# A nanobody against a Chromatiaceae sulfurtransferase, position by position

The nanobody covered a patch of this Chromatiaceae sulfurtransferase formed by two stretches of chain. In one, a short loop ran into the charged start of a helix. In the other, a loop carrying valine, tyrosine, glycine and proline led toward a helix presenting lysine and histidine.

Target sequence: MFTTTTELAGRTLEFNKAGYLVSFDDWDREIAQALASQEGLALTERHWKVIEFLRAYYRIHEIPPSPRVIIQAIGQELSVYGPYTRKHLEALFLNGGCKQACRIAGLPRAYCQFC

Starting nanobody: EVQLVESGGRLVRTGGSLRLSCAASGRTFGISEMGWFRQAPGKEREVVAAIDLLGEIIWHADFVKGRFTISRDNAKNTVYLQMNSLKPEDTAVYYCAAEKDEPGRRMKNYWGQGTQVTVSS

Folding the sequences together gives this model.
Amino acid sequence: MFTTTTELAGRTLEFNKAGYLVSFDDWDREIAQALASQEGLALTERHWKVIEFLRAYYRIHEIPPSPRVIIQAIGQELSVYGPYTRKHLEALFLNGGCKQACRIAGLPRAYCQFC
Amino acid sequence: EVQLVESGGRLVRTGGSLRLSCAASGRTFGISEMGWFRQAPGKEREVVAAIDLLGEIIWHADFVKGRFTISRDNAKNTVYLQMNSLKPEDTAVYYCAAEKDEPGRRMKNYWGQGTQVTVSS
């Protein structure tokens, strides 16, 4: 199995073929910002809330949360005027939705239900 | 820096129809969602309908479903509320709201001054 070594924010990091960070603990916010920038995504307050939840959830469960789990846990914090939905979550991460979110959050693997 | 101007509120009979407009102007970059709220005398302001930037995610409160429709014209930075089958209970001041969510800045909400809708029997 082949991995790729990349320099980001002055650090040498290893990624798998799908673009996921190999080592969960090698992540910080500067790395997240660099990854988002490579995909043309400017992180807003809502993006950070999702990213931080993904990491907190993965630290406990060692699997990424589904979109349903994300919405149930933090949907009220993400909602503005109406209920937060899977479509809203997809709109935050335009290139692959939950897969993009997991890559930026530095999760070693992502298994998300289709939204 | 964002100005919201509502228009279209007036007196109308029960069963009638009315269309409200809300034009956004000024520094509109970063607007992520717009919506309609209403406040009847002695009641708290409540959300009526919401629409996202692209017009792809649309929500209506249960008390107006089937009667009211939110829509937007992206070229004009304008949202609309089509109000059909109006009831006296719909009498309220209707407010337009917009939320900005920009990278590196705190989320902000902007409100219009409101437009009065009165539904008579």

All structures and binding changes here were predicted by computation, not observed in experiments. Numbering runs sequentially along each chain and follows no antibody scheme. Each candidate was built from and compared with the current lead, initially the starting nanobody.

## CDR3 and CDR2 at the target's helices

Histidine in place of the binder's Asp101 ranked far worse. This CDR3 aspartate had hydrogen-bonded to target Thr44 and formed a salt bridge with Arg46, despite the like charge of nearby Glu45. The candidate had no reliable pose, but losing the charge pair was a plausible cause.

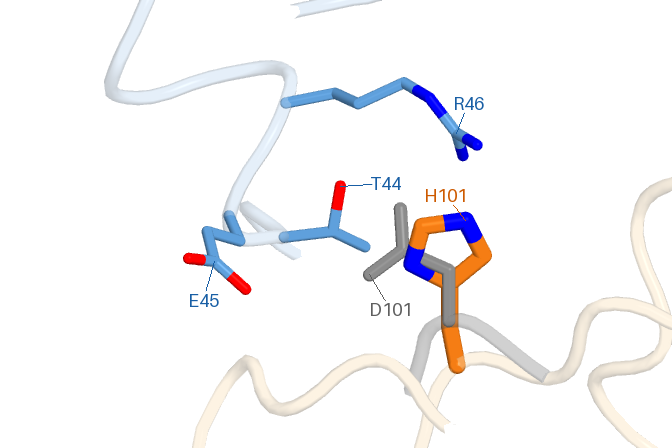
Histidine (orange) in place of Asp101 (gray), overlaid on the earlier pose, with target Thr44, Glu45 and Arg46 in blue. Each close-up shows one of several predicted models, with close polar atoms joined by dashes; only those that persist from model to model count as bonds in the text.

With asparagine in place of Ile57 in CDR2, predicted binding was greatly reduced. Isoleucine had rested against target Lys87 and His88. No convincing complex emerged, and a polar amide probably made a poorer partner for the lysine's hydrocarbon stem and the histidine ring.

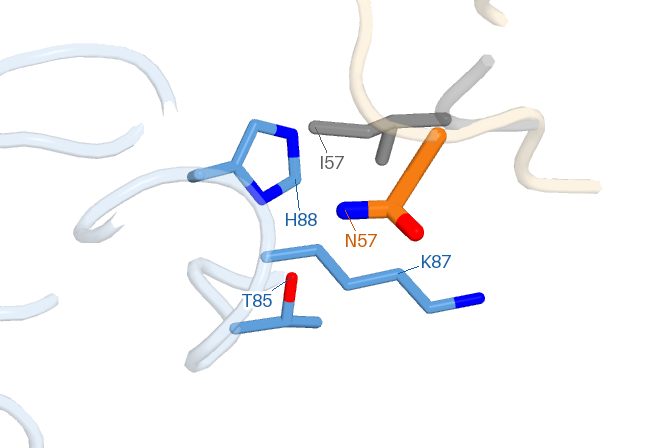
Asparagine in place of Ile57, overlaid near target Lys87 and His88.

## Around target Tyr81

Threonine in place of Ala50 was predicted to be strongly deleterious. This CDR2 alanine had only grazed target Tyr81. The candidate's placement was uncertain, though a branched side chain may have crowded the ring.

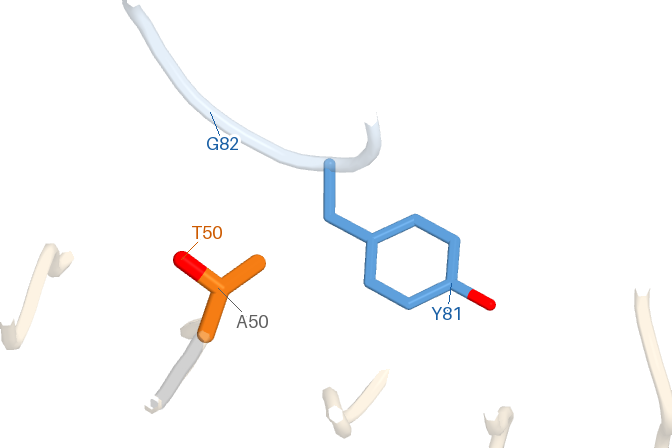
Threonine in place of Ala50, overlaid near target Tyr81 and Gly82.

Leucine in place of Gly35 in CDR1 ranked much worse. Glycine, with no side chain, had lain just within reach of target Tyr81. Leucine presumably took up room the tyrosine needed, although there was no dependable pose to confirm it.

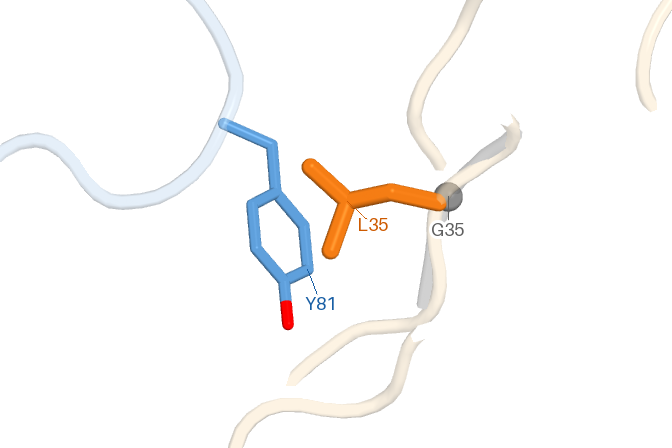
Leucine in place of Gly35, overlaid near target Tyr81.

The modelled interface deteriorated sharply with tyrosine in place of Ala97. At the base of CDR3, the alanine methyl had sat against target Tyr81. The candidate found no clear orientation, perhaps because a second ring could not fit there.

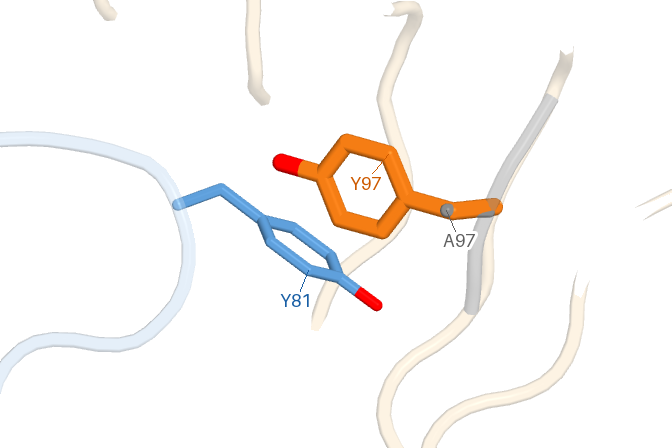
Tyrosine in place of Ala97, overlaid near target Tyr81.

## The CDR2 face

Histidine in place of Ile57 ranked far worse. Isoleucine's packing against target Lys87 and His88 gave way to an uncertain arrangement. Together with the asparagine result, this suggested a preference for a nonpolar side chain, even opposite polar residues.

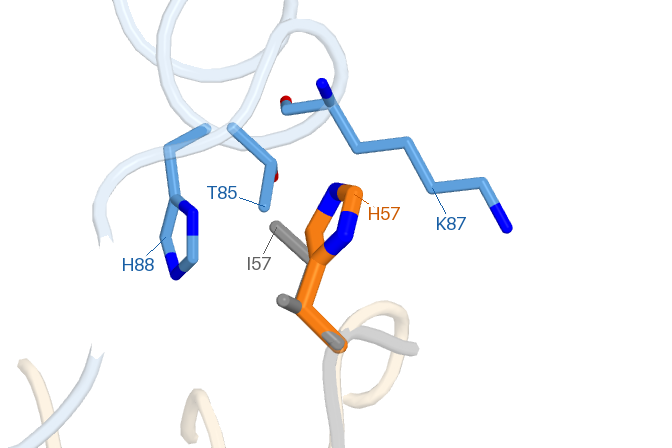
Histidine in place of Ile57, overlaid near target Lys87 and His88.

Predicted binding fell steeply with valine in place of Ala50, and the position beside target Tyr81 could no longer be modelled reliably. Valine has roughly threonine's shape without its hydroxyl, so bulk or branching explained both results better than polarity did.

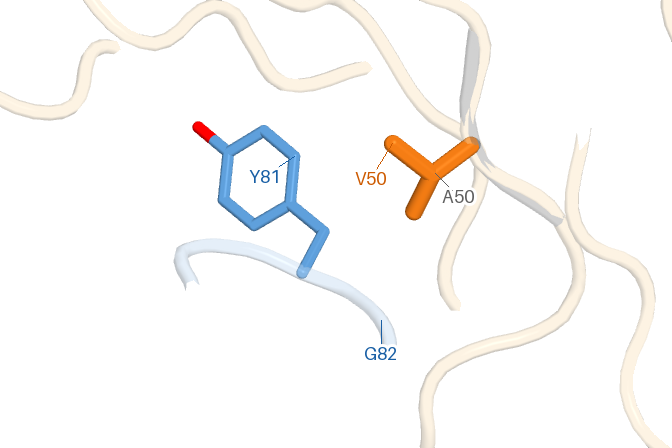
Valine in place of Ala50, overlaid near target Tyr81 and Gly82.

## The tip of CDR3

Arginine in place of Gly104 ranked worse. Glycine had merely brushed target Leu43, and the candidate had no trustworthy pose, so contacts explained little. The loop may have relied on glycine's backbone freedom.

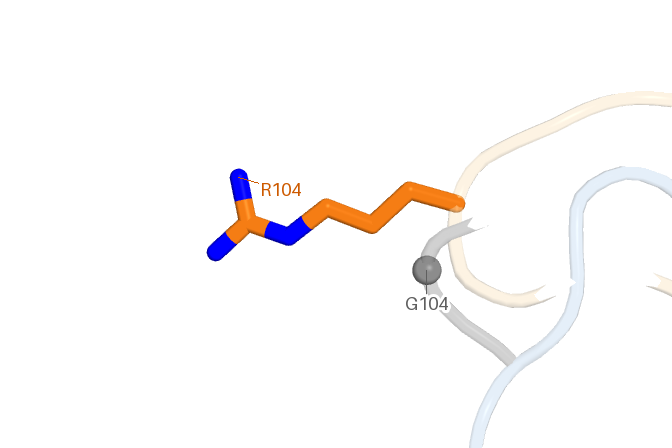
Arginine in place of Gly104, overlaid on the earlier pose.

Next door, glycine in place of Pro103 was predicted to be highly deleterious. Proline had lain against target Ala42 and Thr44. Removing its ring takes away both packing surface and backbone rigidity, and either loss could have accounted for the poorly defined complex.

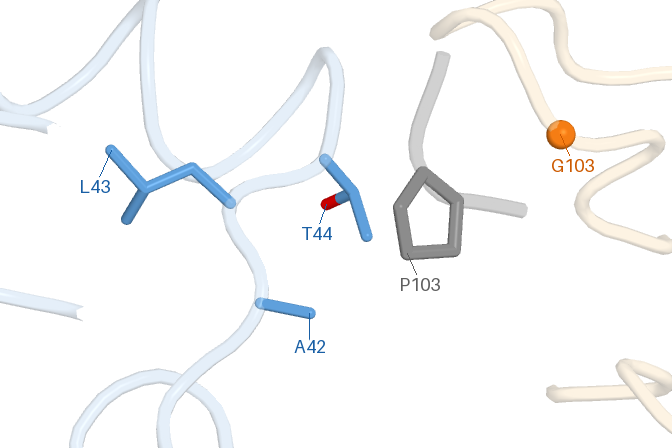
Glycine in place of Pro103, overlaid near target Ala42, Leu43 and Thr44.

## The target's Tyr81 loop and Arg46

Isoleucine in place of Ala97 ranked far worse. Its contacts with target Tyr81 could not be established. With both an aromatic and an aliphatic replacement disfavored, alanine's small size seemed to be what mattered.

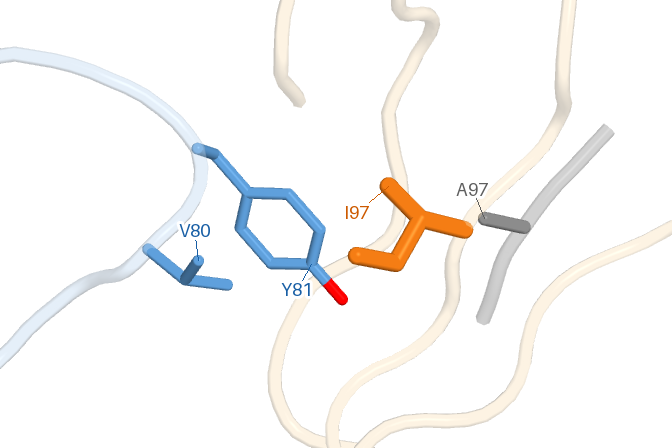
Isoleucine in place of Ala97, with target Val80 and Tyr81.

With aspartate in place of Glu33 in CDR1, the modelled interface deteriorated severely. Glutamate had leaned on target Tyr81, whereas the candidate lacked a settled pose. Since the charge was conserved, the shorter reach was the likely problem.

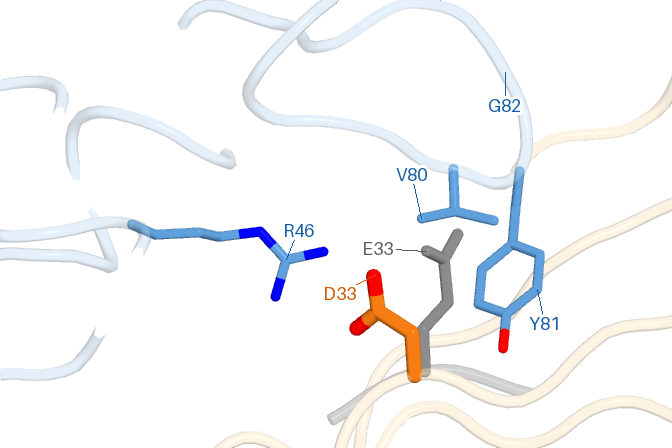
Aspartate in place of Glu33, with target Arg46, Val80 and Tyr81.

Glutamate in place of Asp101 greatly reduced predicted binding and left the pose in doubt. Unlike histidine, it kept the negative charge, so charge alone was insufficient. Engaging target Thr44 and Arg46 together probably required aspartate's length as well.

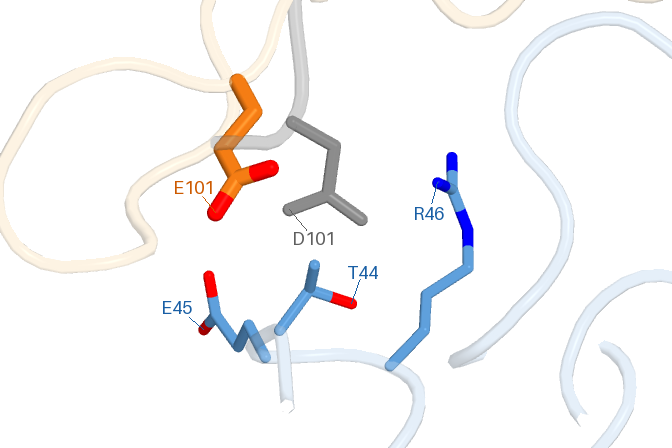
Glutamate in place of Asp101, overlaid near target Thr44, Glu45 and Arg46.

Threonine in place of Trp59 in CDR2 ranked worse. The broad indole had covered target Gly82 and Pro83, a shallow surface suited to a flat ring. Threonine presumably covered too little, though its placement was unresolved.

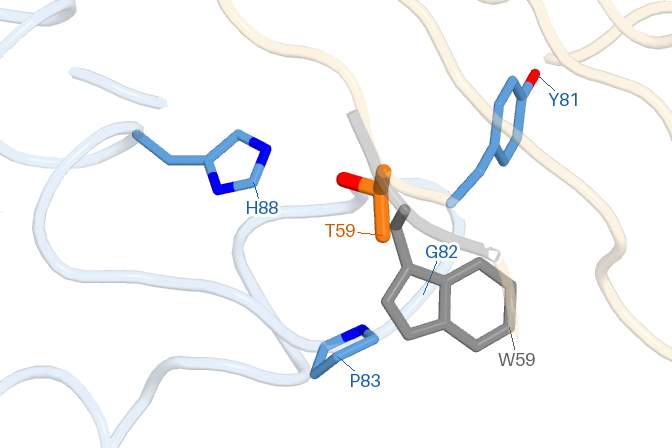
Threonine in place of Trp59, with target Gly82 and Pro83.

Valine in place of Ala98 in CDR3 was predicted to be deleterious. Alanine had hydrogen-bonded to target Tyr81 through its backbone, as valine could in principle. Branching may have shifted that backbone, but the model was too uncertain to tell.

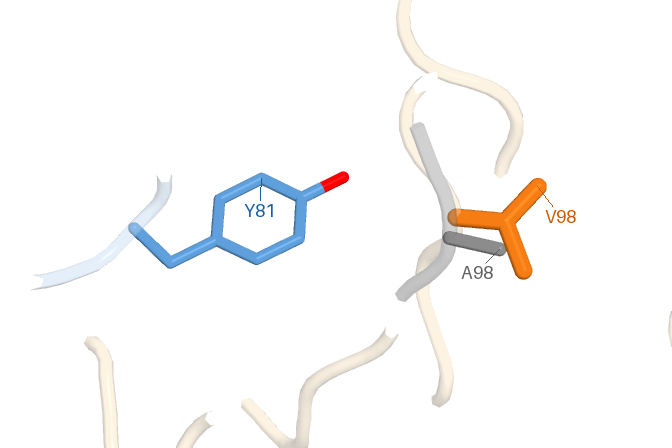
Valine in place of Ala98, with target Tyr81.

## The CDR2 edge

Arginine in place of Leu54 ranked better, and this candidate became the current lead. Neither residue held a steady contact with the target. Elsewhere, binder Asp101 gained a hydrogen bond to the backbone of target Glu45, but nothing local explained the improvement.

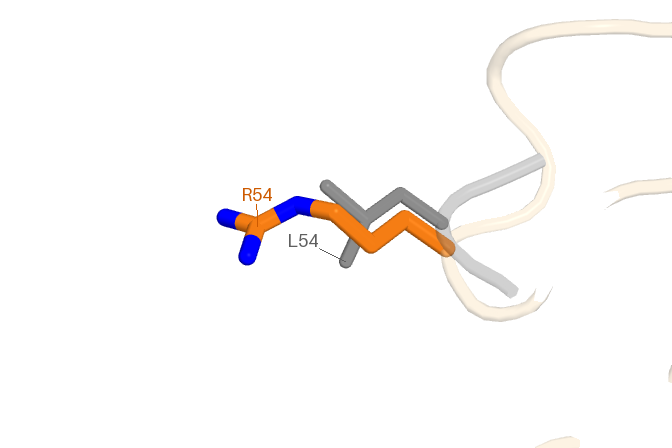
Arginine in place of Leu54, with no target residue close enough to draw.

Predicted binding was improved by tyrosine in place of Asp52, which was carried forward alongside Arg54. Aspartate had made no lasting contact, whereas tyrosine nestled against target Val80 and His88, its larger ring apparently bridging a gap. Binder Arg54 now also touched target Ala91 and hydrogen-bonded to its backbone.

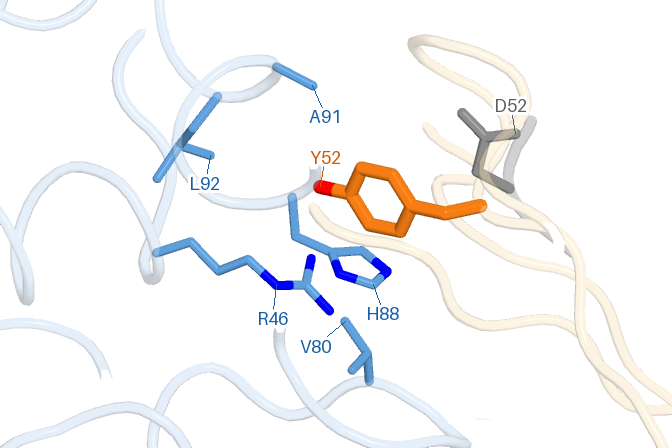
Tyrosine in place of Asp52, with target Val80, His88 and Ala91.

## Charged positions in CDR3 and CDR2

Alanine in place of Arg105 was predicted to be about neutral and was not kept. Both residues only skimmed target Glu45, suggesting that this CDR3 arginine gained little from the opposite charge nearby.

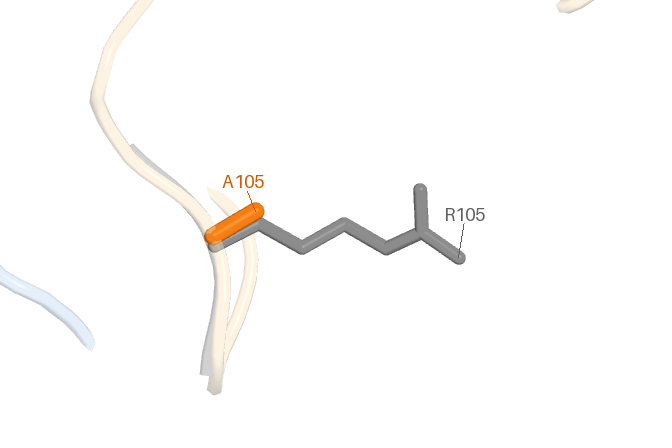
Alanine in place of Arg105, with no target residue close enough to draw.

Tyrosine in place of Arg54 ranked far worse, so arginine stayed. Arginine had hydrogen-bonded to the backbone of target Ala91 and lain against Ala91 and Leu94. Tyrosine, like the original leucine, made no steady contact, which suggested that a long, flexible hydrogen-bond donor suited the site.

The effects spread across the interface. Binder Tyr52 and Glu33 lost their packing with target Val80, and Glu33 lost a hydrogen bond to the Tyr81 backbone. New contacts did not compensate: binder Glu33 formed a salt bridge with target Arg46, Asp101 bonded to that arginine's backbone, and Glu99 packed against target Tyr81.

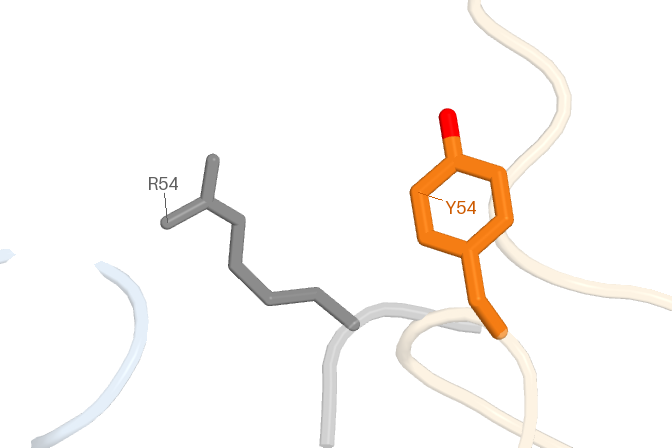
Tyrosine in place of Arg54, with the earlier binder overlaid on the new pose.

With asparagine in place of Glu99, the modelled interface improved, and the substitution was kept. This CDR3 position retained its backbone hydrogen bond to target Tyr81 while exchanging a salt bridge with Arg46 for a hydrogen bond. A neutral amide may have been cheaper to bury, especially with binder Asp101 already pairing with that arginine.

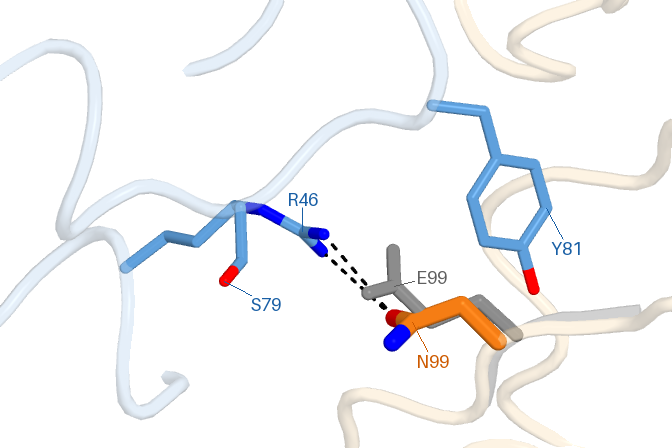
Asparagine in place of Glu99, with target Arg46, Ser79 and Tyr81.

## The whole interface

The best design combined tyrosine in place of Asp52, arginine in place of Leu54 and asparagine in place of Glu99. It ranked far better than the start, and its interface was predicted with moderate confidence.

Final nanobody: EVQLVESGGRLVRTGGSLRLSCAASGRTFGISEMGWFRQAPGKEREVVAAIYLRGEIIWHADFVKGRFTISRDNAKNTVYLQMNSLKPEDTAVYYCAANKDEPGRRMKNYWGQGTQVTVSS

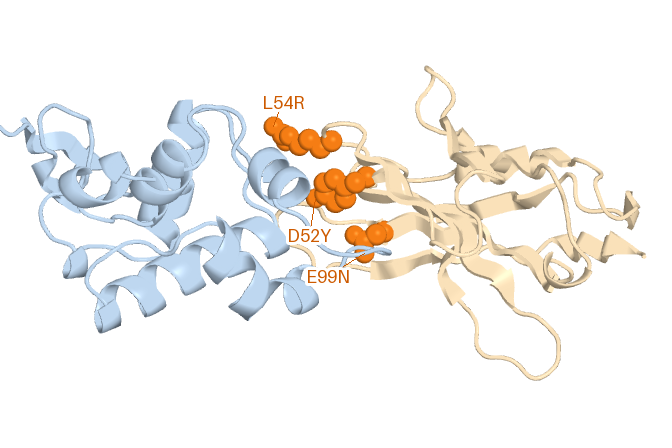
The final complex, with the target pale blue, the binder pale orange and the substituted side chains as orange spheres.

The predictions favored a binder that enclosed target Tyr81 without crowding it. That meant small residues at Gly35, Ala50, Ala97 and Ala98, packing from Glu33, Phe37 and Val47, and hydrogen bonds from Asn109 and the backbone at positions 98 and 99.

Toward target Ala42 through Arg46, they favored proline at binder position 103, aspartate at 101 and neutral asparagine at 99, with glycine at 104. On the CDR2 side, they favored Trp59 over target Gly82 and Pro83, nonpolar Ile57 against Lys87 and His88, aromatic Tyr52 against Val80 and His88, and Arg54 reaching the Ala91 backbone.

The changes to avoid, according to the predictions, were added bulk at the small positions around target Tyr81, polar replacements for binder Ile57, altered acid length at 33 or 101, tyrosine at 54, and removal of the rings at 59 or 103.